Engineer: How does a binder cover a sheet of aromatic and greasy side chains while also suiting the polar and acidic groups around it? That is the problem posed by this site on a DUF4437 domain-containing protein from Halomonadaceae.

The target: MVPYEAAEARFTPLYADNPNSPQISVLWGNPQTGPSAALFRFPLNYGGRFHSHSAAYHLSLMEETMKHWDEGQLEADVPIQTAGAYWYQPGGQLHSDNCLSEFCVAFVVFDGAIDSAYAD

The starting design, a 74-residue minibinder: MSEEERREELARLKRRIAIFAILIATIRELLKEAKEYGISPEEVKSAKRFYRVLQEMFRFLVRRLRRLEEEAEQ

A model of the two together, with the target as the first chain:
């Protein structure tokens, strides 16, 4: 397990070809092949697209503000989440999220390899 | 490390410790009351993994805090 502070110094782009990519720093496991614990850093306004992952995840918002909503909800109607917020996202379910601050940091544990399937 | 940098690091560390403490309490309650919350066996297994990861991270953060406090006293 990599210490939290060391992980904050090791952020790398999740998507190498996207200049507005979220960044990831792995604390434990391998997100390409199985379960992992990692820090994610999101830029302002990264999100809003409905997507799903094959694996479920647990998220704790560590810094700043985000929104998270399910298919059938509107972003305008869901509450702003702040540091200390927690949610469980089942695998295979469409959801969306958005970072409302200059950046957001989340602590995320995936039950399997990280992937994304966009609805649009 | 400057005095201002140390103060800022201590403040960040205390916030993270508080967040992990709240998460640990939340997951412990969820696992204790899993049937009442309608949590499937698969989610229970997932939450137990998350709980173990949270506890390990919390211990690392508390050890880091103790080291910084000891350094400030020297």
């Amino acid at each position: 397990m990599v210490p939290y502070e060391a992980a904050e110094a090791r952020f790398t782009p999740l998507y190498a070809d996207n200049p507005n990519s979220p960044q990831i720093s792995v604390l434990w496991g391998n997100p390409q092949t199985g379960p992992s614990a990692a820090l994610f850093r999101f830029p302002l306004n990264y999100g809003g697209r409905f997507h799903s992952h094959s694996a479920a995840y647990h998220l704790s918002l560590m810094e700043e503000t985000m929104k998270h909503w399910d298919e059938g909800q509107l972003e305008a109607d869901v509450p702003i989440q702040t540091a200390g917020a927690y949610w469980y996202q089942p695998g295979g379910q469409l959801h969306s999220d958005n970072c409302l601050s200059e950046f957001c940091v989340a602590f995320v544990v995936f039950d399997g390899a990280i992937d994304s399937a966009y609805a649009d | 490390m400057s005095e201002e940098e140390r103060r800022e690091e201590l403040a960040r560390l205390k916030r993270r410790i508080a967040i992990f403490a709240i998460l640990i309490a939340t997951i412990r309650e969820l696992l204790k009351e899993a049937k009442e919350y309608g949590i499937s066996p698969e989610e229970v297994k997932s939450a137990k993994r998350f709980y173990r990861v949270l506890q390990e991270m919390f211990r690392f953060l508390v050890r880091r805090l103790r080291r910084l406090e000891e350094e400030a006293e020297q």

Analyst: It lays two helices across the site. These structures and binding effects are model predictions, so experiments could tell a different story.

Engineer: Take the binder changes Leu13→Phe, Glu43→Lys, Ala47→Gly and Phe50→Tyr together. Do they leave binding unchanged?

Analyst: No, predicted binding drops sharply. Tyr50 keeps the old ring's contacts and adds a hydrogen bond to target Ser60, Phe13 reaches target Glu5, and Lys43 still lies against target Tyr88. The contacts don't explain the loss, though glycine may destabilize the second helix.

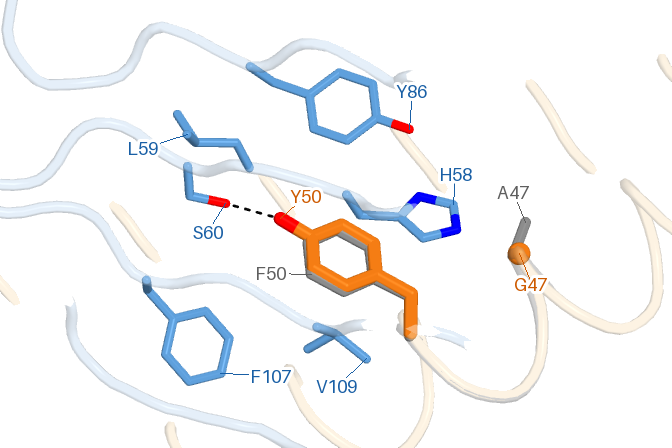
Phe50→Tyr and Ala47→Gly near target His58, Ser60, Tyr86 and Phe107, with old side chains gray, new ones orange and target residues blue. Here and below, any dashes link polar atoms that lie close in one sampled model; the text goes by what most predictions agree on, which may be fewer bonds.

Engineer: What would you expect from Leu13→Met, Arg16→Gln, Ala47→Asp and Arg49→Tyr?

Analyst: Expect much weaker binding, with no reliable placement of the binder. Arg16 forms salt bridges with target Glu8 and Glu63, which neutral glutamine cannot, but any of these changes could contribute.

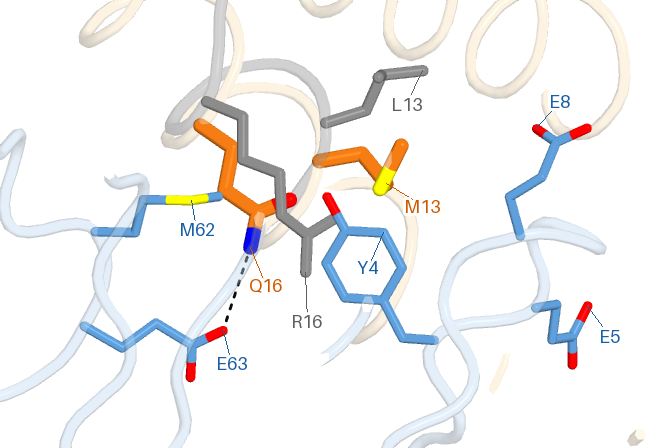
Arg16→Gln and Leu13→Met near target Tyr4, Glu8, Met62 and Glu63.

Engineer: Is binding impaired by Phe50→Ala alone?

Analyst: Yes, severely, in the prediction. Phe50 sits in the second helix, against the target's His58, Tyr86, Phe107 and Val109. Alanine reaches only His58 and Val109, so removing the ring probably leaves a hole in the middle of the interface.

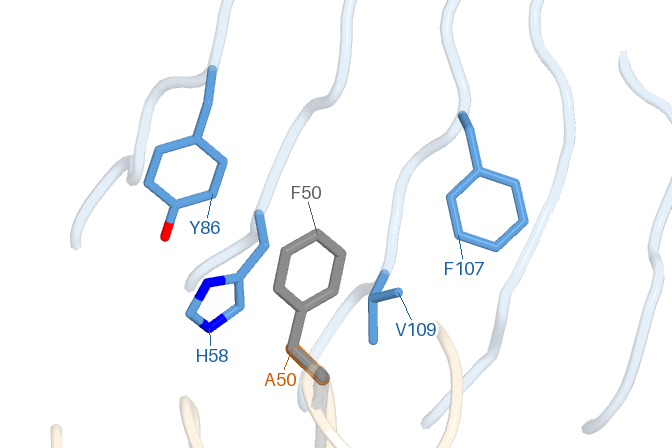
Phe50→Ala with target His58, Tyr86, Phe107 and Val109.

Engineer: Does binding stay the same with Phe20→Lys, Ile27→Arg, Glu56→Arg and Leu61→Phe?

Analyst: No, computed binding goes down. Lys20 and Arg27 hydrogen-bond to target Ser60 and Tyr86 respectively, but position 20 lets go of target Tyr4 and Met62, which Phe61 now touches. Arg56 stays on target Met1. Putting charges on a greasy surface may cost more than the new bonds return.

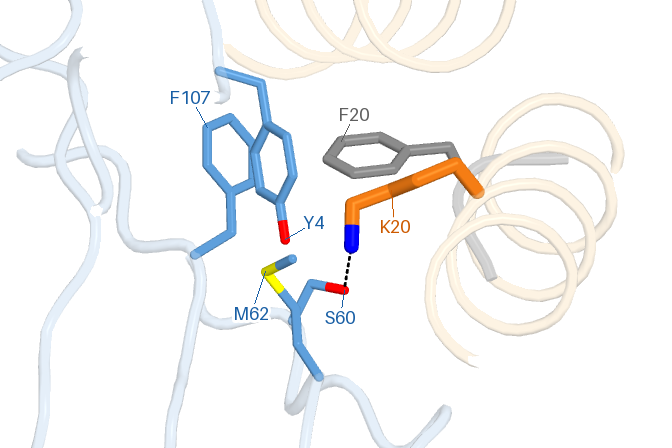
Phe20→Lys with target Tyr4, Ser60, Met62 and Phe107.

Engineer: What should I expect from Phe50→Tyr by itself?

Analyst: Expect roughly unchanged binding, so the baseline stays. The ring keeps target His58, Tyr86 and Val109, trading contact with Phe107 for a hydrogen bond to Ser60. The first mutant's loss therefore seems to need its other changes.

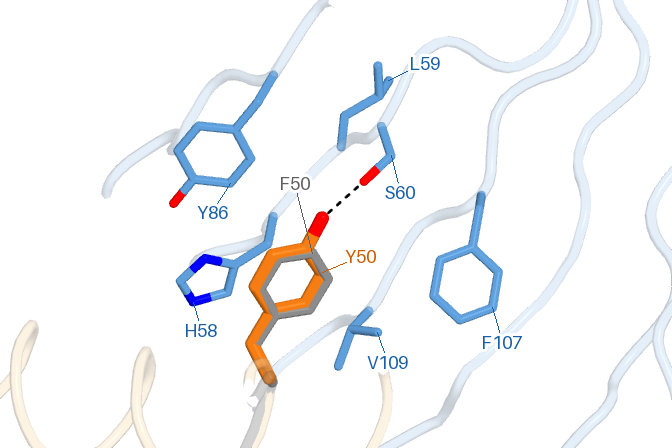
Phe50→Tyr with target His58, Ser60, Tyr86, Phe107 and Val109.

Engineer: Do Arg16→Glu, Phe50→Leu, Glu56→Asp and Met57→Phe impair binding?

Analyst: Yes, predicted binding is far weaker, and the model finds no dependable arrangement. Glu16 would put a negative charge beside target Glu8 and Glu63, while Leu50 gives up the central ring. Both are plausible causes, but neither is isolated.

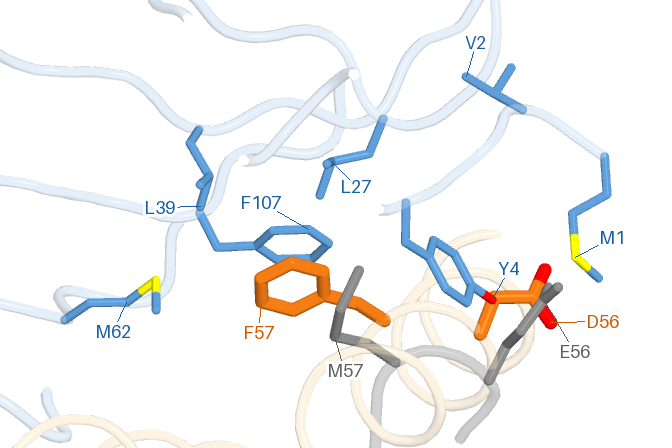
Met57→Phe and Glu56→Asp near target Met1, Tyr4, Leu27 and Phe107.

Engineer: Does Ile27→Leu leave binding unchanged?

Analyst: No, modelled binding falls. Ile27, in the first helix, rests on target Tyr86, whereas leucine makes no lasting contact. Binder Phe20 and Leu23 also slip off target Tyr4 and Ser60 respectively. The two side chains are isomers, so where the chain branches seems to matter.

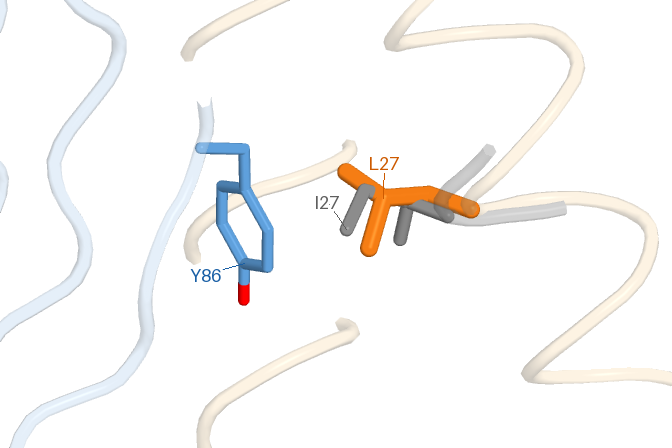
Ile27→Leu beside target Tyr86.

Engineer: What would happen with Phe20→Gln, Phe50→Gln, Glu56→Arg and Phe60→Ile?

Analyst: Expect far weaker binding, with the binder's position uncertain. Phe20 and Phe50 both cover target Phe107, and Phe60 covers target Met1 and Pro3. Stripping those rings together probably leaves too little nonpolar surface to anchor the helices.

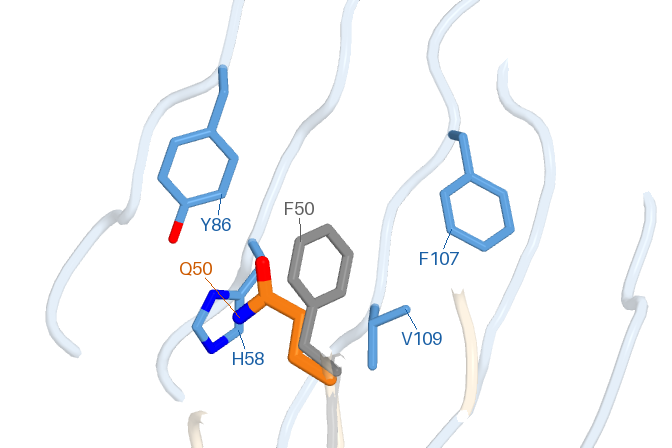
Phe50→Gln, laid onto the baseline's pose, with target His58, Tyr86, Phe107 and Val109.

Engineer: Is binding impaired by Phe50→His?

Analyst: Yes, the predicted loss is large. Histidine touches the same target residues as phenylalanine and hydrogen-bonds to Ser60, as tyrosine does, so the contacts alone don't account for it. My inference is that this pocket prefers a larger, less polar six-membered ring.

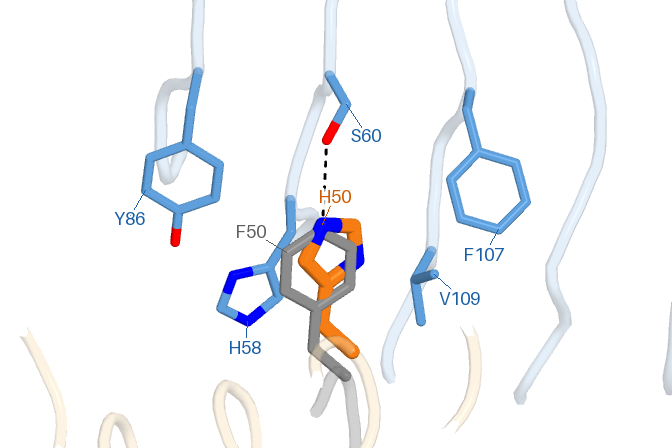
Phe50→His with target His58, Ser60, Tyr86, Phe107 and Val109.

Engineer: Does Ser46→Leu leave binding where it is?

Analyst: No, computed binding falls steeply, and no convincing complex emerges. Ser46, a helical turn from Phe50, hydrogen-bonds to target His58 and Asp111. Leucine cannot make those bonds, and its bulk may crowd that polar corner.

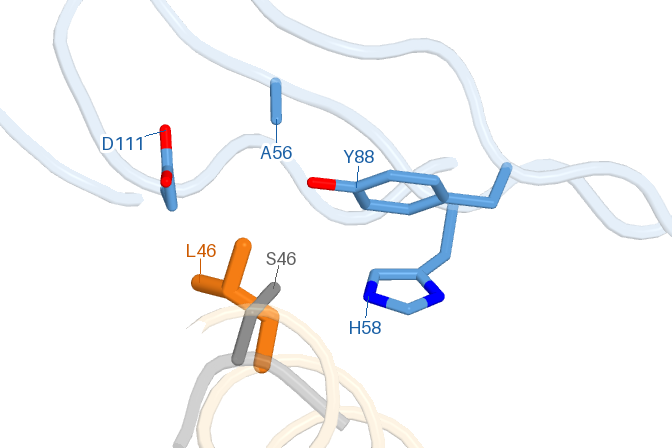
Ser46→Leu with target His58, Tyr88 and Asp111.

Engineer: What would you expect from Arg16→Phe, Phe50→Gln, Met57→Thr and Glu73→Ala?

Analyst: Expect much weaker binding, again without a trustworthy pose. Glu73 has no regular target partner, but the other positions are all at the interface. Given the single changes at position 50, I suspect the glutamine, although this mutant cannot separate the effects.

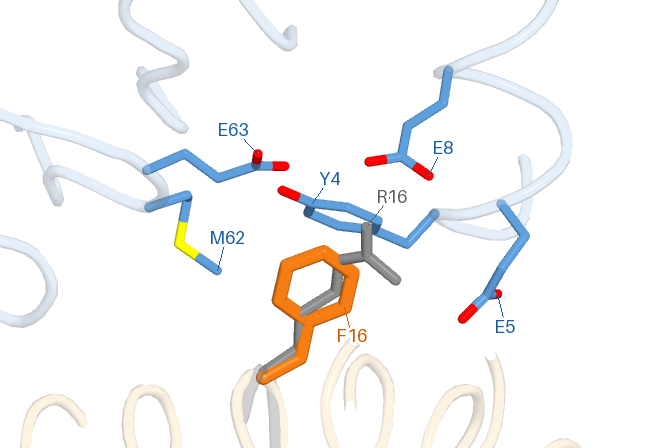
Arg16→Phe, laid onto the baseline's pose, with target Tyr4, Glu8, Met62 and Glu63.

Engineer: Is binding hurt by Arg49→Asn, Glu56→Lys, Leu61→Lys and Arg64→Gln?

Analyst: Yes, it is predicted to weaken. Asn49 leaves target Pro35 and only grazes Asp111, and positions 56 and 57 both lose target Met1. Lys61 and Gln64 settle against target Tyr4 and Glu5 respectively, apparently without making up the difference.

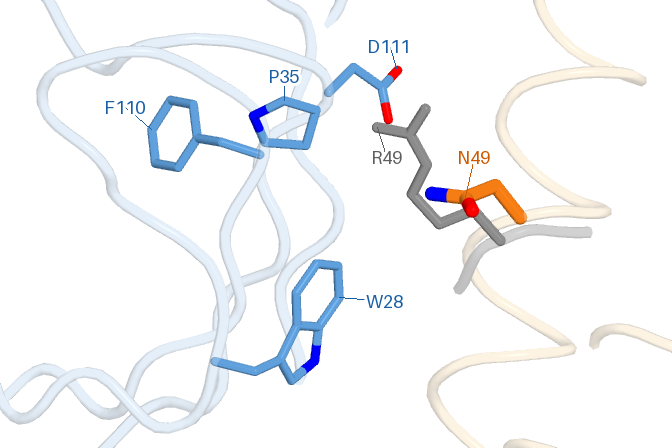
Arg49→Asn with target Trp28, Pro35 and Asp111.

Engineer: Does Ser46→Gln leave binding unchanged?

Analyst: No, modelled binding plunges, and the binder cannot be placed with confidence. Glutamine can form hydrogen bonds, yet fares as poorly as leucine. That suggests the space beside target His58 and Asp111 calls for a small side chain.

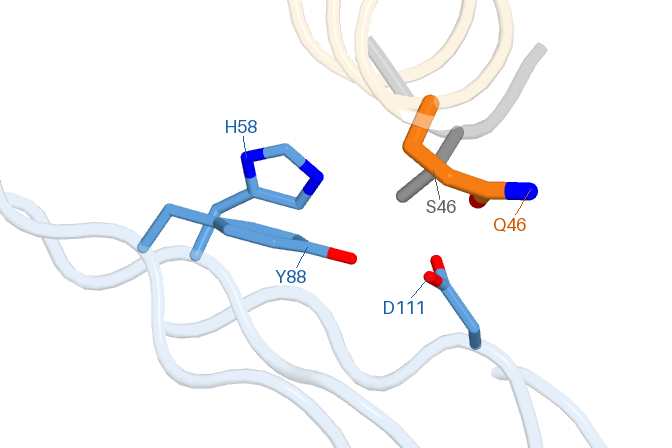
Ser46→Gln with target His58, Tyr88 and Asp111.

Engineer: What would you expect from Phe20→Tyr?

Analyst: Expect weaker binding, likely. The ring stays on target Met62 and Phe107 but loses Tyr4, and its hydroxyl gains no hydrogen bond to the target. Burying an unpaired polar group could be the cost, whereas tyrosine at position 50 has target Ser60 as a partner.

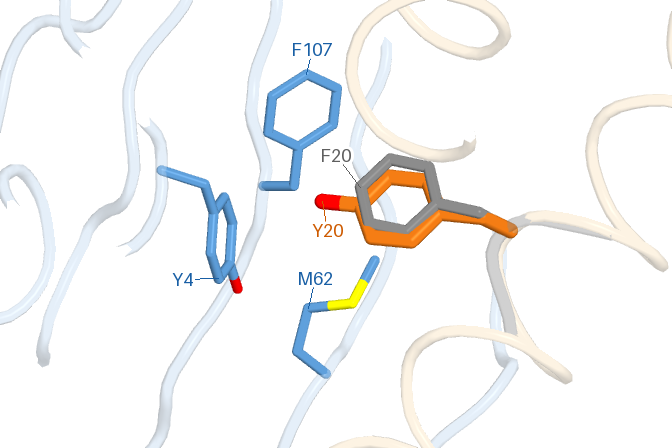
Phe20→Tyr with target Tyr4, Met62 and Phe107.

Engineer: Is binding impaired by Met57→Thr?

Analyst: Not at all; predicted binding is enhanced, and this mutant becomes the baseline. Threonine keeps target Tyr4 but gives up Met1 and Leu27, while binder Arg64 comes to rest on target Glu5. The contacts offer no clear reason, though a shorter side chain may let the helix seat more comfortably.

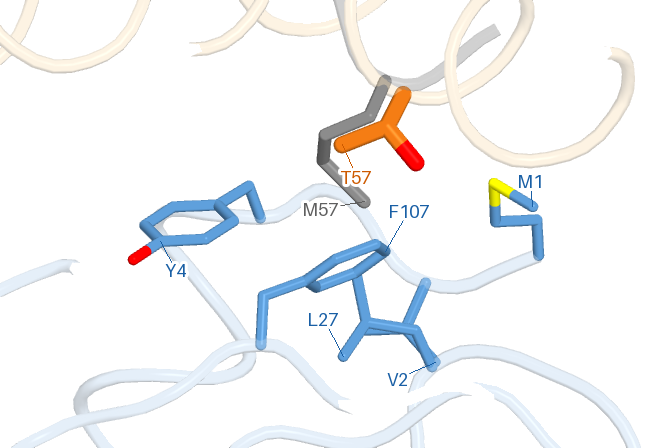
Met57→Thr with target Met1, Tyr4, Leu27 and Phe107.

Engineer: With Thr57 in place, do Arg16→Phe, Leu30→Arg, Val53→Leu and Phe60→His leave binding unchanged?

Analyst: No, computed binding goes up, and all four join the baseline. Phe16 lies against target Tyr4, Met62 and Glu63. Arg16's salt bridges go, but binder Arg12 now pairs with Glu63. Arg30 reaches target Tyr86, which Leu30 does not. Leu53 keeps target Val109 and exchanges Phe107 for Trp28 and Ala37, while His60 holds target Met1 and Pro3. Broader coverage may explain the gain, but no single change can claim it.

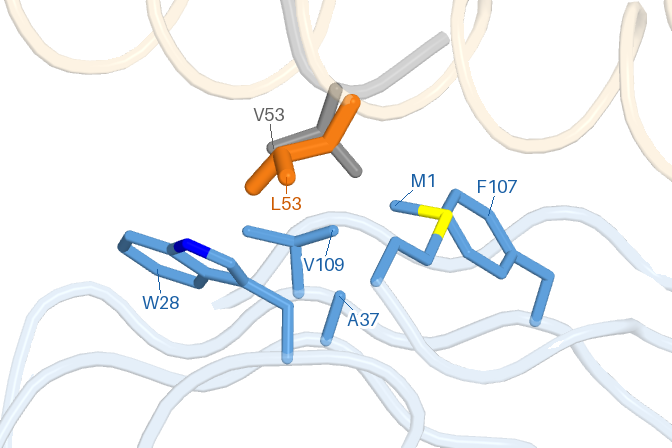
Val53→Leu with target Trp28, Ala37, Phe107 and Val109.

Engineer: What would you expect from Leu23→Gln on that baseline?

Analyst: Expect about the same binding, so leucine stays. Glutamine remains against target Ser60, loses Tyr86 and hydrogen-bonds to the backbone of Gly84. The polar bond may offset the lost packing.

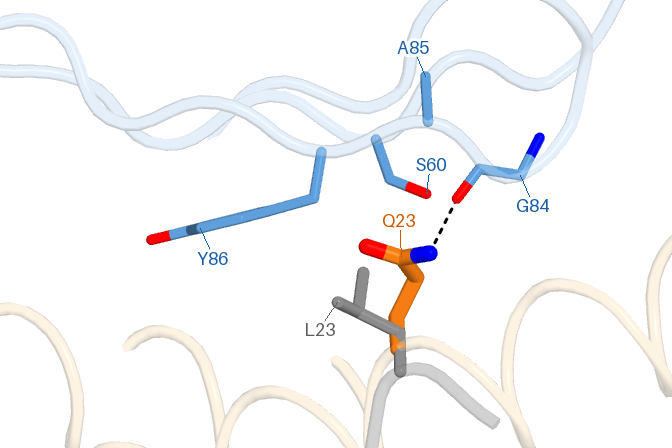
Leu23→Gln with target Ser60, Gly84 and Tyr86.

Engineer: Is binding impaired by Phe20→Val, Leu23→Lys, Phe50→Leu and Leu61→Ile?

Analyst: Yes, heavily, according to the model, which settles on no credible pose. Both rings over target Phe107 become smaller aliphatic groups, and a charge replaces the leucine beside target Tyr86. Lost core packing is a likely cause, though the changes can't be judged separately.

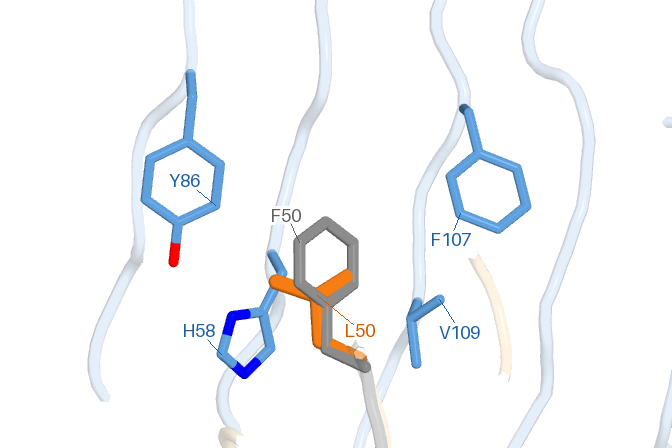
Phe50→Leu, laid onto the baseline's pose, with target His58, Tyr86, Phe107 and Val109.

Engineer: Which design is best overall?

Analyst: The one carrying Arg16→Phe, Leu30→Arg, Val53→Leu, Met57→Thr and Phe60→His. It is predicted to bind better than the start, with a confidently modelled interface.

Its sequence: MSEEERREELARLKRFIAIFAILIATIRERLKEAKEYGISPEEVKSAKRFYRLLQETFRHLVRRLRRLEEEAEQ

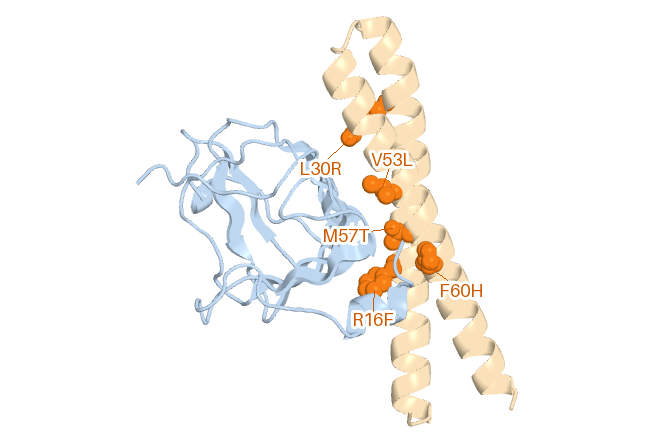
The whole final complex, with the target pale blue, the binder pale orange and side chains that differ from the start as orange spheres.

Engineer: So what does this target want from a binder?

Analyst: The predictions favor a nonpolar core with a small polar neighbor. Binder position 50 needs phenylalanine or tyrosine against target His58, Tyr86 and Val109. Position 20 does best with phenylalanine on target Met62 and Phe107, position 27 with isoleucine on target Tyr86, and position 46 with serine bonding to target His58 and Asp111.

Around that core, they prefer threonine to methionine at 57 and accept leucine or glutamine at 23. Phe16, Arg30, Leu53 and His60 are favored as a set. In the best design, binder Arg12, Arg49 and Arg67 also form salt bridges with the target's acidic rim.

They argue against alanine or histidine at 50, bulk at 46, tyrosine at 20 and leucine at 27. An added hydrogen bond is not enough to justify a change here if the side chain suits its nonpolar surroundings less well.